Designing a minibinder against mitochondrial ATP synthase subunit s

The target is mitochondrial ATP synthase subunit s from Strongyloidea.

Target sequence: MKGVFTLKIYSLRRRIAERLSNRFNEKRINEIGPDLACLEWLMECGSTEIDASDSAIANEGFKYFRDLRHLEVLKMNFCDYFDDDAIRELALGRPAATLRDIEIVLNPSVSDGAVYWLSRLTALRRAHFYFLPYVSNRQWFIRQLKLALPRSEVILFSRNS

Starting binder sequence: MRRLRSIPFRGGEVIAPISFNGREYLLLRLSDGTYIIIDSRGRIVDEFRASSPEEAKRLASERLRRHARQ

The predicted pose of the binder on its target:
């Protein structure tokens, strides 16, 4: 059986199949909040796709991604509270070898420095970035990623308006 | 102009980037099937219905031209 499912952190439509592992979630929900508690018990569920868009996830929350053994797709659109250190957490964890698709639309803090950590995500096929105002040297950013990840489709789309 | 986060975005999908008059926009499809055009600051420029992503791309360009004419 494929243990694949998409987590929408802001959605009420979380998979109920994880009910048996939820016994610890009430205590954790009180300690770290519902979004992080949900990520924590998904560590054993084999999530392959996560859409964390429009959530309050911060760098600390990315620690919970580090142990996801099968994470392939991560969308983090319209998230205001993480920066390059969130990508560092991905690069230091299991996702570094499994993540194929990453997408970030409108993040105020991800910068040129993210290249260092993105370059370590060696399984990437698609690295799509839209409207990252703190990436100042866009051509360098793209070139470095293409050199490090030659199989990856790299998009960095941003113009001043 | 409304900010993107002021609407139910969850489940939205990036359809296409659009360059127009030296400015960049992004065409998105929301979970309810509505298409929106956002600018580089995440402000909603327009919203509309379309029968397909290809029609949405064409309509988005047309609507951006209309907004430019005032």
């Amino acid at each position: 059986m494929k243990g694949v499912f998409t987590l929408k952190i802001y959605s009420l439509r979380r998979r109920i199949a994880e009910r048996l592992s939820n016994r610890f979630n009430e205590k954790r929900i009180n300690e770290i909040g519902p979004d992080l508690a949900c990520l924590e018990w998904l560590m054993e569920c084999g999530s392959t796709e996560i859409d964390a868009s429009d959530s309050a996830i911060a760098n600390e929350g990315f620690k919970y991604f580090r142990d996801l053994r099968h994470l392939e797709v991560l969308k983090m659109n319209f998230c205001d509270y993480f920066d390059d250190d969130a990508i560092r957490e991905l690069a230091l964890g299991r996702p570094a070898a499994t993540l194929r698709d990453i997408e970030i639309v409108l993040n105020p803090s991800v910068s040129d420095g993210a290249v260092y950590w993105l370059s370590r995500l060696t399984a990437l096929r698609r690295a799509h970035f839209y409207f990252l105002p703190y990436v100042s040297n866009r051509q360098w950013f793209i070139r470095q990623l293409k050199l490090a990840l030659p199989r990856s489709e790299v998009i960095l789309f941003s113009r001043n308006s | 102009m409304r900010r993107l986060r002021s609407i139910p975005f969850r489940g939205g999908e990036v359809i296409a980037p659009i360059s127009f008059n030296g400015r960049e926009y992004l065409l998105l499809r929301l979970s309810d099937g509505t298409y929106i055009i956002i600018d580089s600051r995440g402000r909603i420029v327009d919203e509309f219905r379309a029968s397909s992503p290809e029609e949405a791309k064409r309509l988005a360009s047309e609507r951006l031209r209309r907004h430019a004419r005032q």

All structures and binding effects here are computed rather than measured, and may be mistaken.

Problem: What happens when the starting binder takes Arg10 to Ala, Glu24 to Lys, Ile38 to Arg and Asp39 to Tyr?

Solution: The variant is predicted to diminish binding and is dropped. It cannot be placed reliably on the target. Originally, Glu24 forms a salt bridge with target Arg159, and Ile38 rests against target Phe78. Positive charges probably suit neither site, though no single substitution can be blamed.

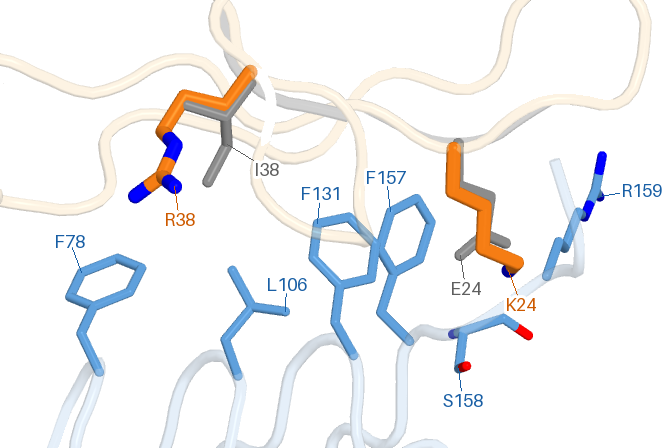
Glu24 to Lys and Ile38 to Arg on the earlier pose, with old side chains gray, new ones orange and target residues, including Phe78 and Arg159, blue. Dashes in these pictures mark polar contacts in a single prediction; a bond that most other predictions lack is treated as absent in the text.

Problem: What does Glu24 to Asp, in the binder's second strand, do alone?

Solution: It is predicted to boost binding and is kept. The salt bridge disappears, but Asp24 stays against target Phe131 and Phe157 and hydrogen bonds to the target backbone at Arg159 and Asn160. The shorter acid seems to fit this loop better.

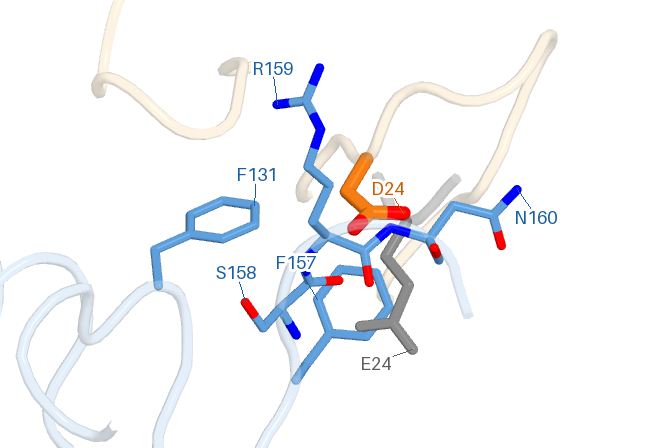
Glu24 to Asp, with target Phe131, Phe157, Arg159 and Asn160.

Problem: How do Gly12 to Ala and Asp39 to Asn, both in binder loops, fare?

Solution: Together they are predicted to boost binding, and both carry forward. Before and after, position 12 only grazes target Lys75, and position 39 target Phe131. The contacts offer no explanation, though alanine may steady its loop.

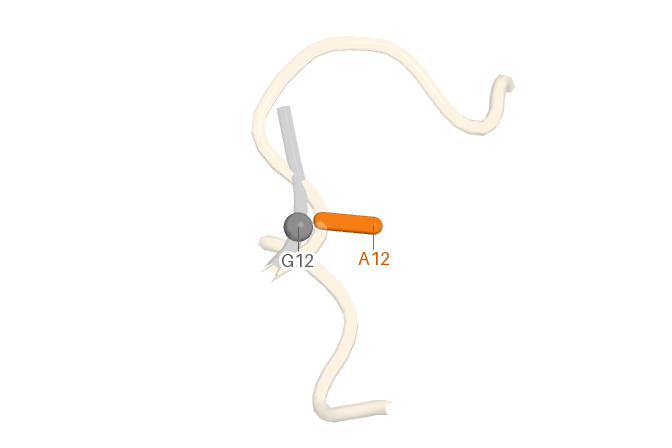
Gly12 to Ala in the binder.

Problem: What about Ile7 to Ser and Arg10 to Leu in the binder's first helix?

Solution: Predicted binding is about unchanged, so neither is adopted. The binder shifts and Ser7 brushes target Asp54, while position 10 has no lasting contact with either side chain.

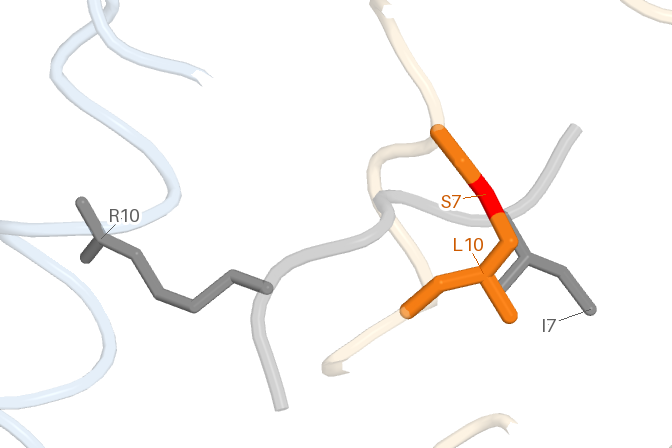
Ile7 to Ser and Arg10 to Leu, with the old binder laid onto the new pose.

Problem: What follows from Gly42 to Ile in a binder loop?

Solution: It is predicted to diminish binding sharply and is discarded. Gly42 lies just within reach of target Leu106, and with isoleucine the binder has no dependable placement. A branched side chain may crowd this spot or strain the loop.

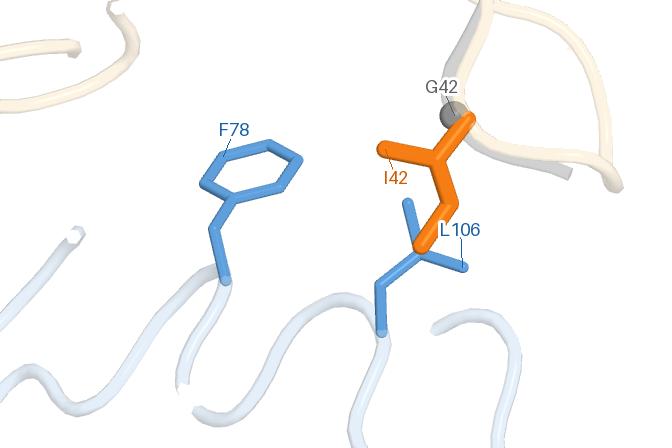
Gly42 to Ile on the earlier pose, with target Phe78 and Leu106.

Problem: And Gly42 to Ser at the same position?

Solution: This too is predicted to diminish binding greatly, so glycine stays. Serine keeps the faint contact with target Leu106. Since even a small side chain is costly, the loop may need a backbone shape that only glycine adopts easily.

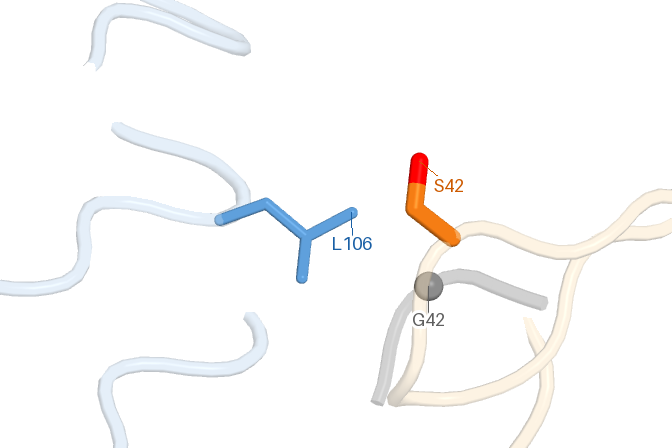
Gly42 to Ser, with target Leu106.

Problem: How does the binder respond to Arg3 to Tyr, Ala12 to Gly, Val14 to Ala and Ile18 to Val?

Solution: The set is predicted to diminish binding markedly and is dropped. The pose moves, and position 3 loses its salt bridge to target Asp54 and its hydrogen bond to the backbone of target Phe78. In the first strand, Ala14 gains a backbone hydrogen bond to target Glu103 but offers target Tyr130 less nonpolar surface. Either loss could contribute.

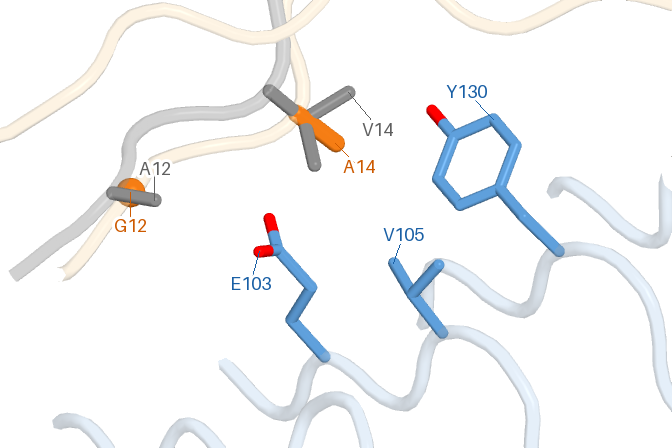
Val14 to Ala and Ala12 to Gly, with target Glu103, Val105 and Tyr130.

Problem: What comes of combining Phe9 to Ile, Arg10 to Gln, Ile44 to Val and His67 to Arg?

Solution: This variant is predicted to boost binding and becomes the best design so far. Ile9 lies against target Asp54 and Phe78, as phenylalanine did. Gln10 newly meets target Lys8 and hydrogen bonds to the backbone of target Ser53, while binder Arg5 gains a salt bridge to target Asp80. Positions 44 and 67 make no stable contact, so the first helix is a plausible but unproven source of the gain.

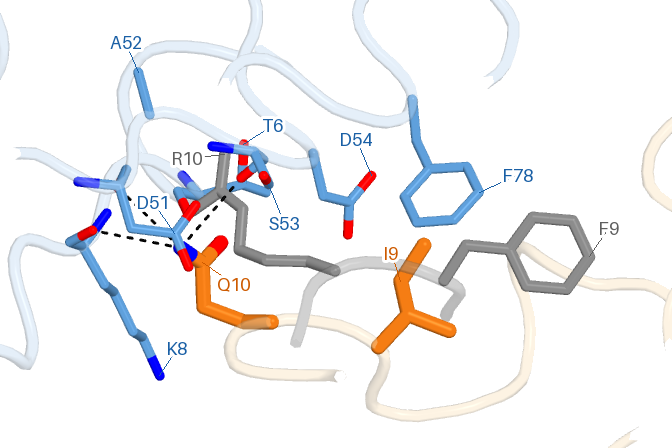
Arg10 to Gln and Phe9 to Ile, with target Lys8, Ser53, Asp54 and Phe78.

Problem: Where do Ala12 to Val, Glu13 to Leu, Leu26 to Ile and Ile38 to Asn take the binder?

Solution: They are predicted to diminish binding severely and are left behind. No trustworthy pose emerges. Beforehand, Leu26 nestles against target Val105, Tyr130 and Phe131, and Ile38 against target Phe78 and Phe131. Reshaping one strand residue and making the other polar may spoil this hydrophobic patch, though neither change is isolated.

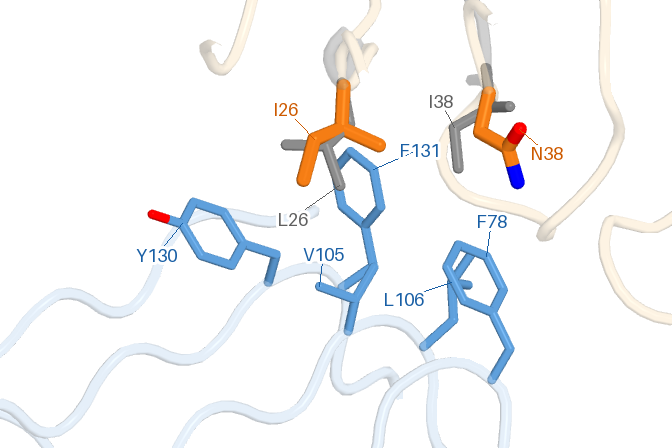
Leu26 to Ile and Ile38 to Asn, with target Phe78, Val105, Tyr130 and Phe131.

Problem: What does the binder substitution Ile7 to Ser do by itself?

Solution: It is predicted to diminish binding, so Ile7 remains. Neither side chain holds a target contact, but binder Arg5 loses its salt bridge to target Asp80. The effect seems indirect and dependent on context, since the earlier variant pairing Ser7 with Leu10 was neutral.

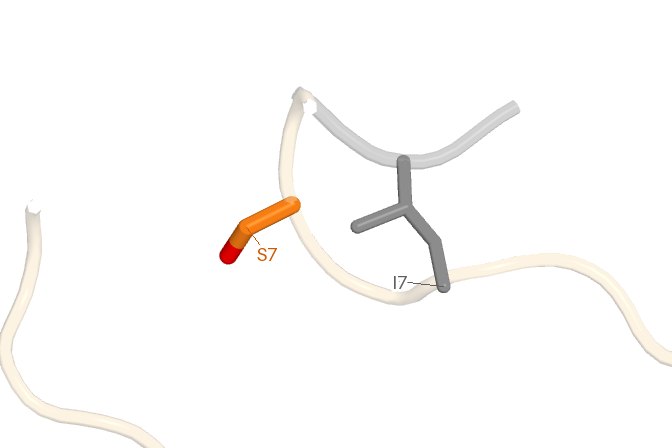
Ile7 to Ser in the binder.

Problem: What if the only substitution is Ala12 to Gly, restoring the binder's starting residue?

Solution: The reversal is predicted to diminish binding, and alanine is retained. Gly12 gains a backbone hydrogen bond to target Lys75, and binder Gln10 settles against target Serine 53, so contacts do not explain the loss. Glycine's flexibility may cost more than they return.

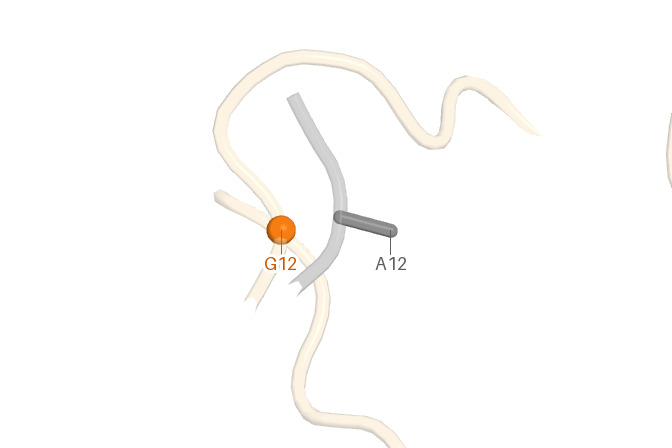
Ala12 to Gly in the binder.

Problem: How does Pro8 to Glu, in the binder's first helix, turn out?

Solution: It is predicted to boost binding and joins the best design so far. Neither residue engages the target steadily. Elsewhere, binder Ser6 gains a hydrogen bond to target Asp54 and the Ala12 backbone gains one to target Lys75, while the Arg5 salt bridge is lost. Removing proline may let the helix settle differently.

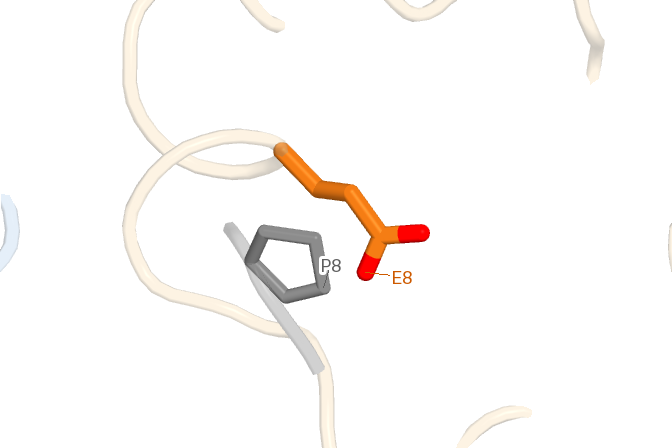
Pro8 to Glu in the binder.

Problem: What is the effect of Gln10 to Leu in that helix?

Solution: Binding is predicted to stay about level, and Gln10 is kept. Leucine preserves the contact with target Lys8 and adds target Tyr10 and Ser53. Touching more residues evidently need not improve a design.

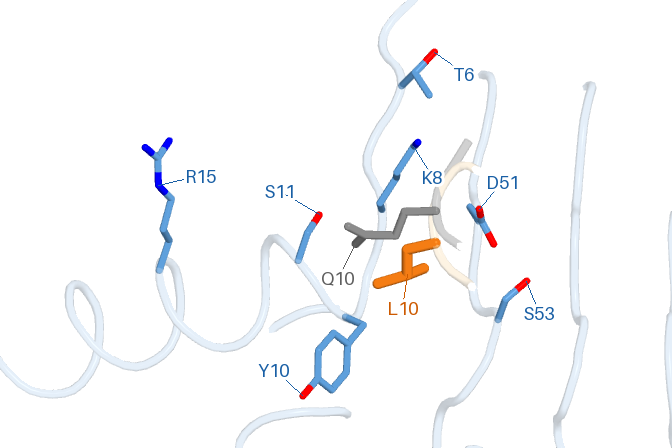
Gln10 to Leu, with target Lys8, Tyr10 and Ser53.

Problem: How does a variant with Ser6 to Asn, Gln10 to Asn, Asp24 to Asn and Ile38 to Met compare?

Solution: It is predicted to diminish binding steeply and is set aside. Met38 reaches target Phe78 and Leu106 as well as Phe131, and Asn24 still bonds to the target backbone. However, the hydrogen bonds to target Asp54 and Lys75 vanish, position 10 leaves target Lys8, and position 24 loses its charge beside target Arg159. These losses may together outweigh the gains.

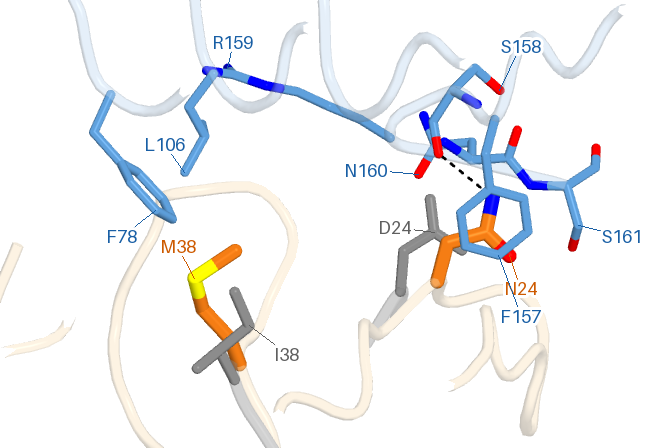
Asp24 to Asn and Ile38 to Met, with target Phe78, Leu106, Phe157 and Arg159.

Problem: What results from Leu4 to Ile, Ile9 to Leu, Ser19 to Glu and Arg41 to Met in the binder?

Solution: The combination is predicted to diminish binding heavily and is not kept. Positions 4 and 9 still meet target Phe78, while 19 and 41 still skim target Phe157 and Leu106, respectively. Binder Gln10 loses touch with target Lys8, but the contacts otherwise say little about so large a drop.

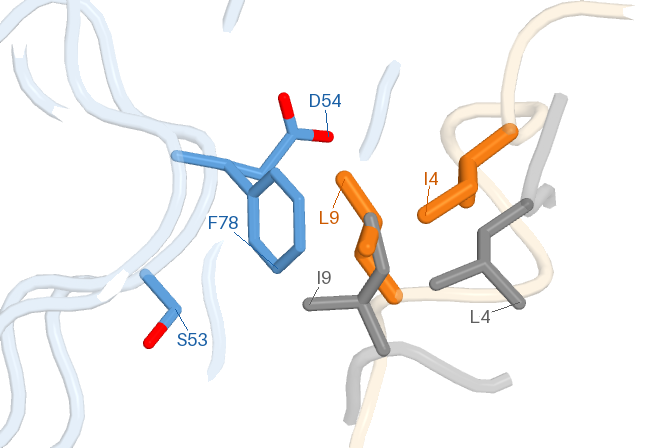
Ile9 to Leu and Leu4 to Ile, with target Ser53, Asp54 and Phe78.

Problem: What happens with Leu26 to Phe in the binder's second strand?

Solution: This single substitution is predicted to diminish binding greatly, so Leu26 stays. Leucine fits among target Val105, Tyr130 and Phe131, whereas phenylalanine leaves the binder's placement uncertain. The rigid ring is probably too bulky for that space.

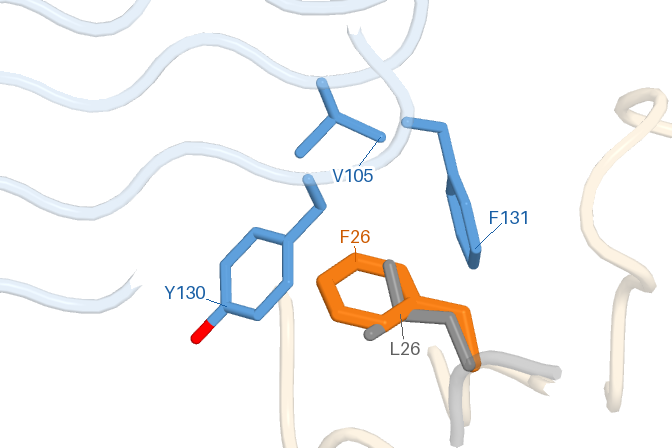
Leu26 to Phe, with target Val105, Tyr130 and Phe131.

Problem: How does Ile36 to Val, in the binder's third strand, fare?

Solution: It is predicted to boost binding and is adopted. Neither residue has a persistent target contact, so the interface gives no reason. The smaller side chain may adjust packing within the binder.

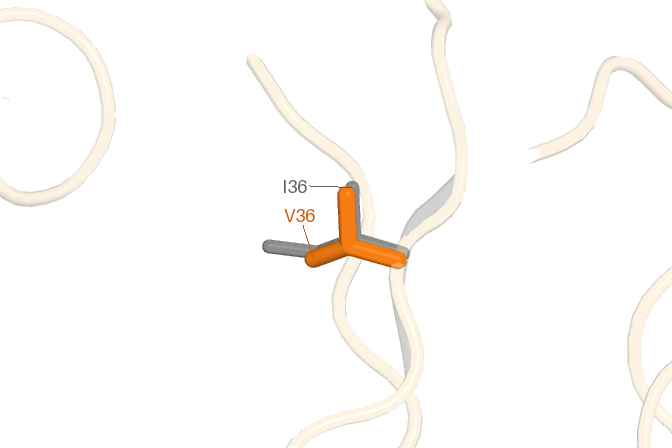
Ile36 to Val in the binder.

This last variant is the best overall, with predicted binding far better than at the start. It carries Glu8, Ile9, Gln10, Ala12, Asp24, Val36, Asn39, Val44 and Arg67.

Final binder sequence: MRRLRSIEIQGAEVIAPISFNGRDYLLLRLSDGTYVIINSRGRVVDEFRASSPEEAKRLASERLRRRARQ

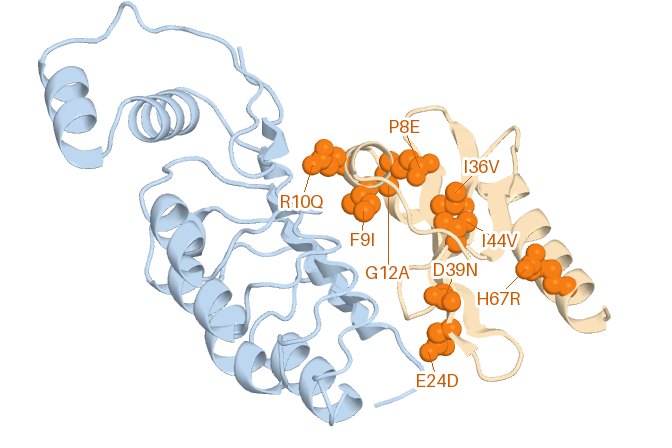
The final complex, with the target pale blue, the binder pale orange and side chains that differ from the start as orange spheres.

The predictions favor a closely fitted nonpolar center: binder Leu26 against target Val105, Tyr130 and Phe131, binder Val14 and Pro17 against target Tyr130, and binder Ile9 against target Phe78. Around it they favor hydrogen bonding side chains: a short acid at 24 for target Ser158 and Arg159, and serine at 6 for target Lys8 and Asp54. Position 10 accepts glutamine or leucine. Binder Ile7, Glu8, Ala12 and Val36 are also preferred, perhaps for their influence on shape. The predictions argue against an aromatic ring at 26, glycine at 12, replacing Gly42 and, less certainly, positive charge at 24 or polar residues at 38.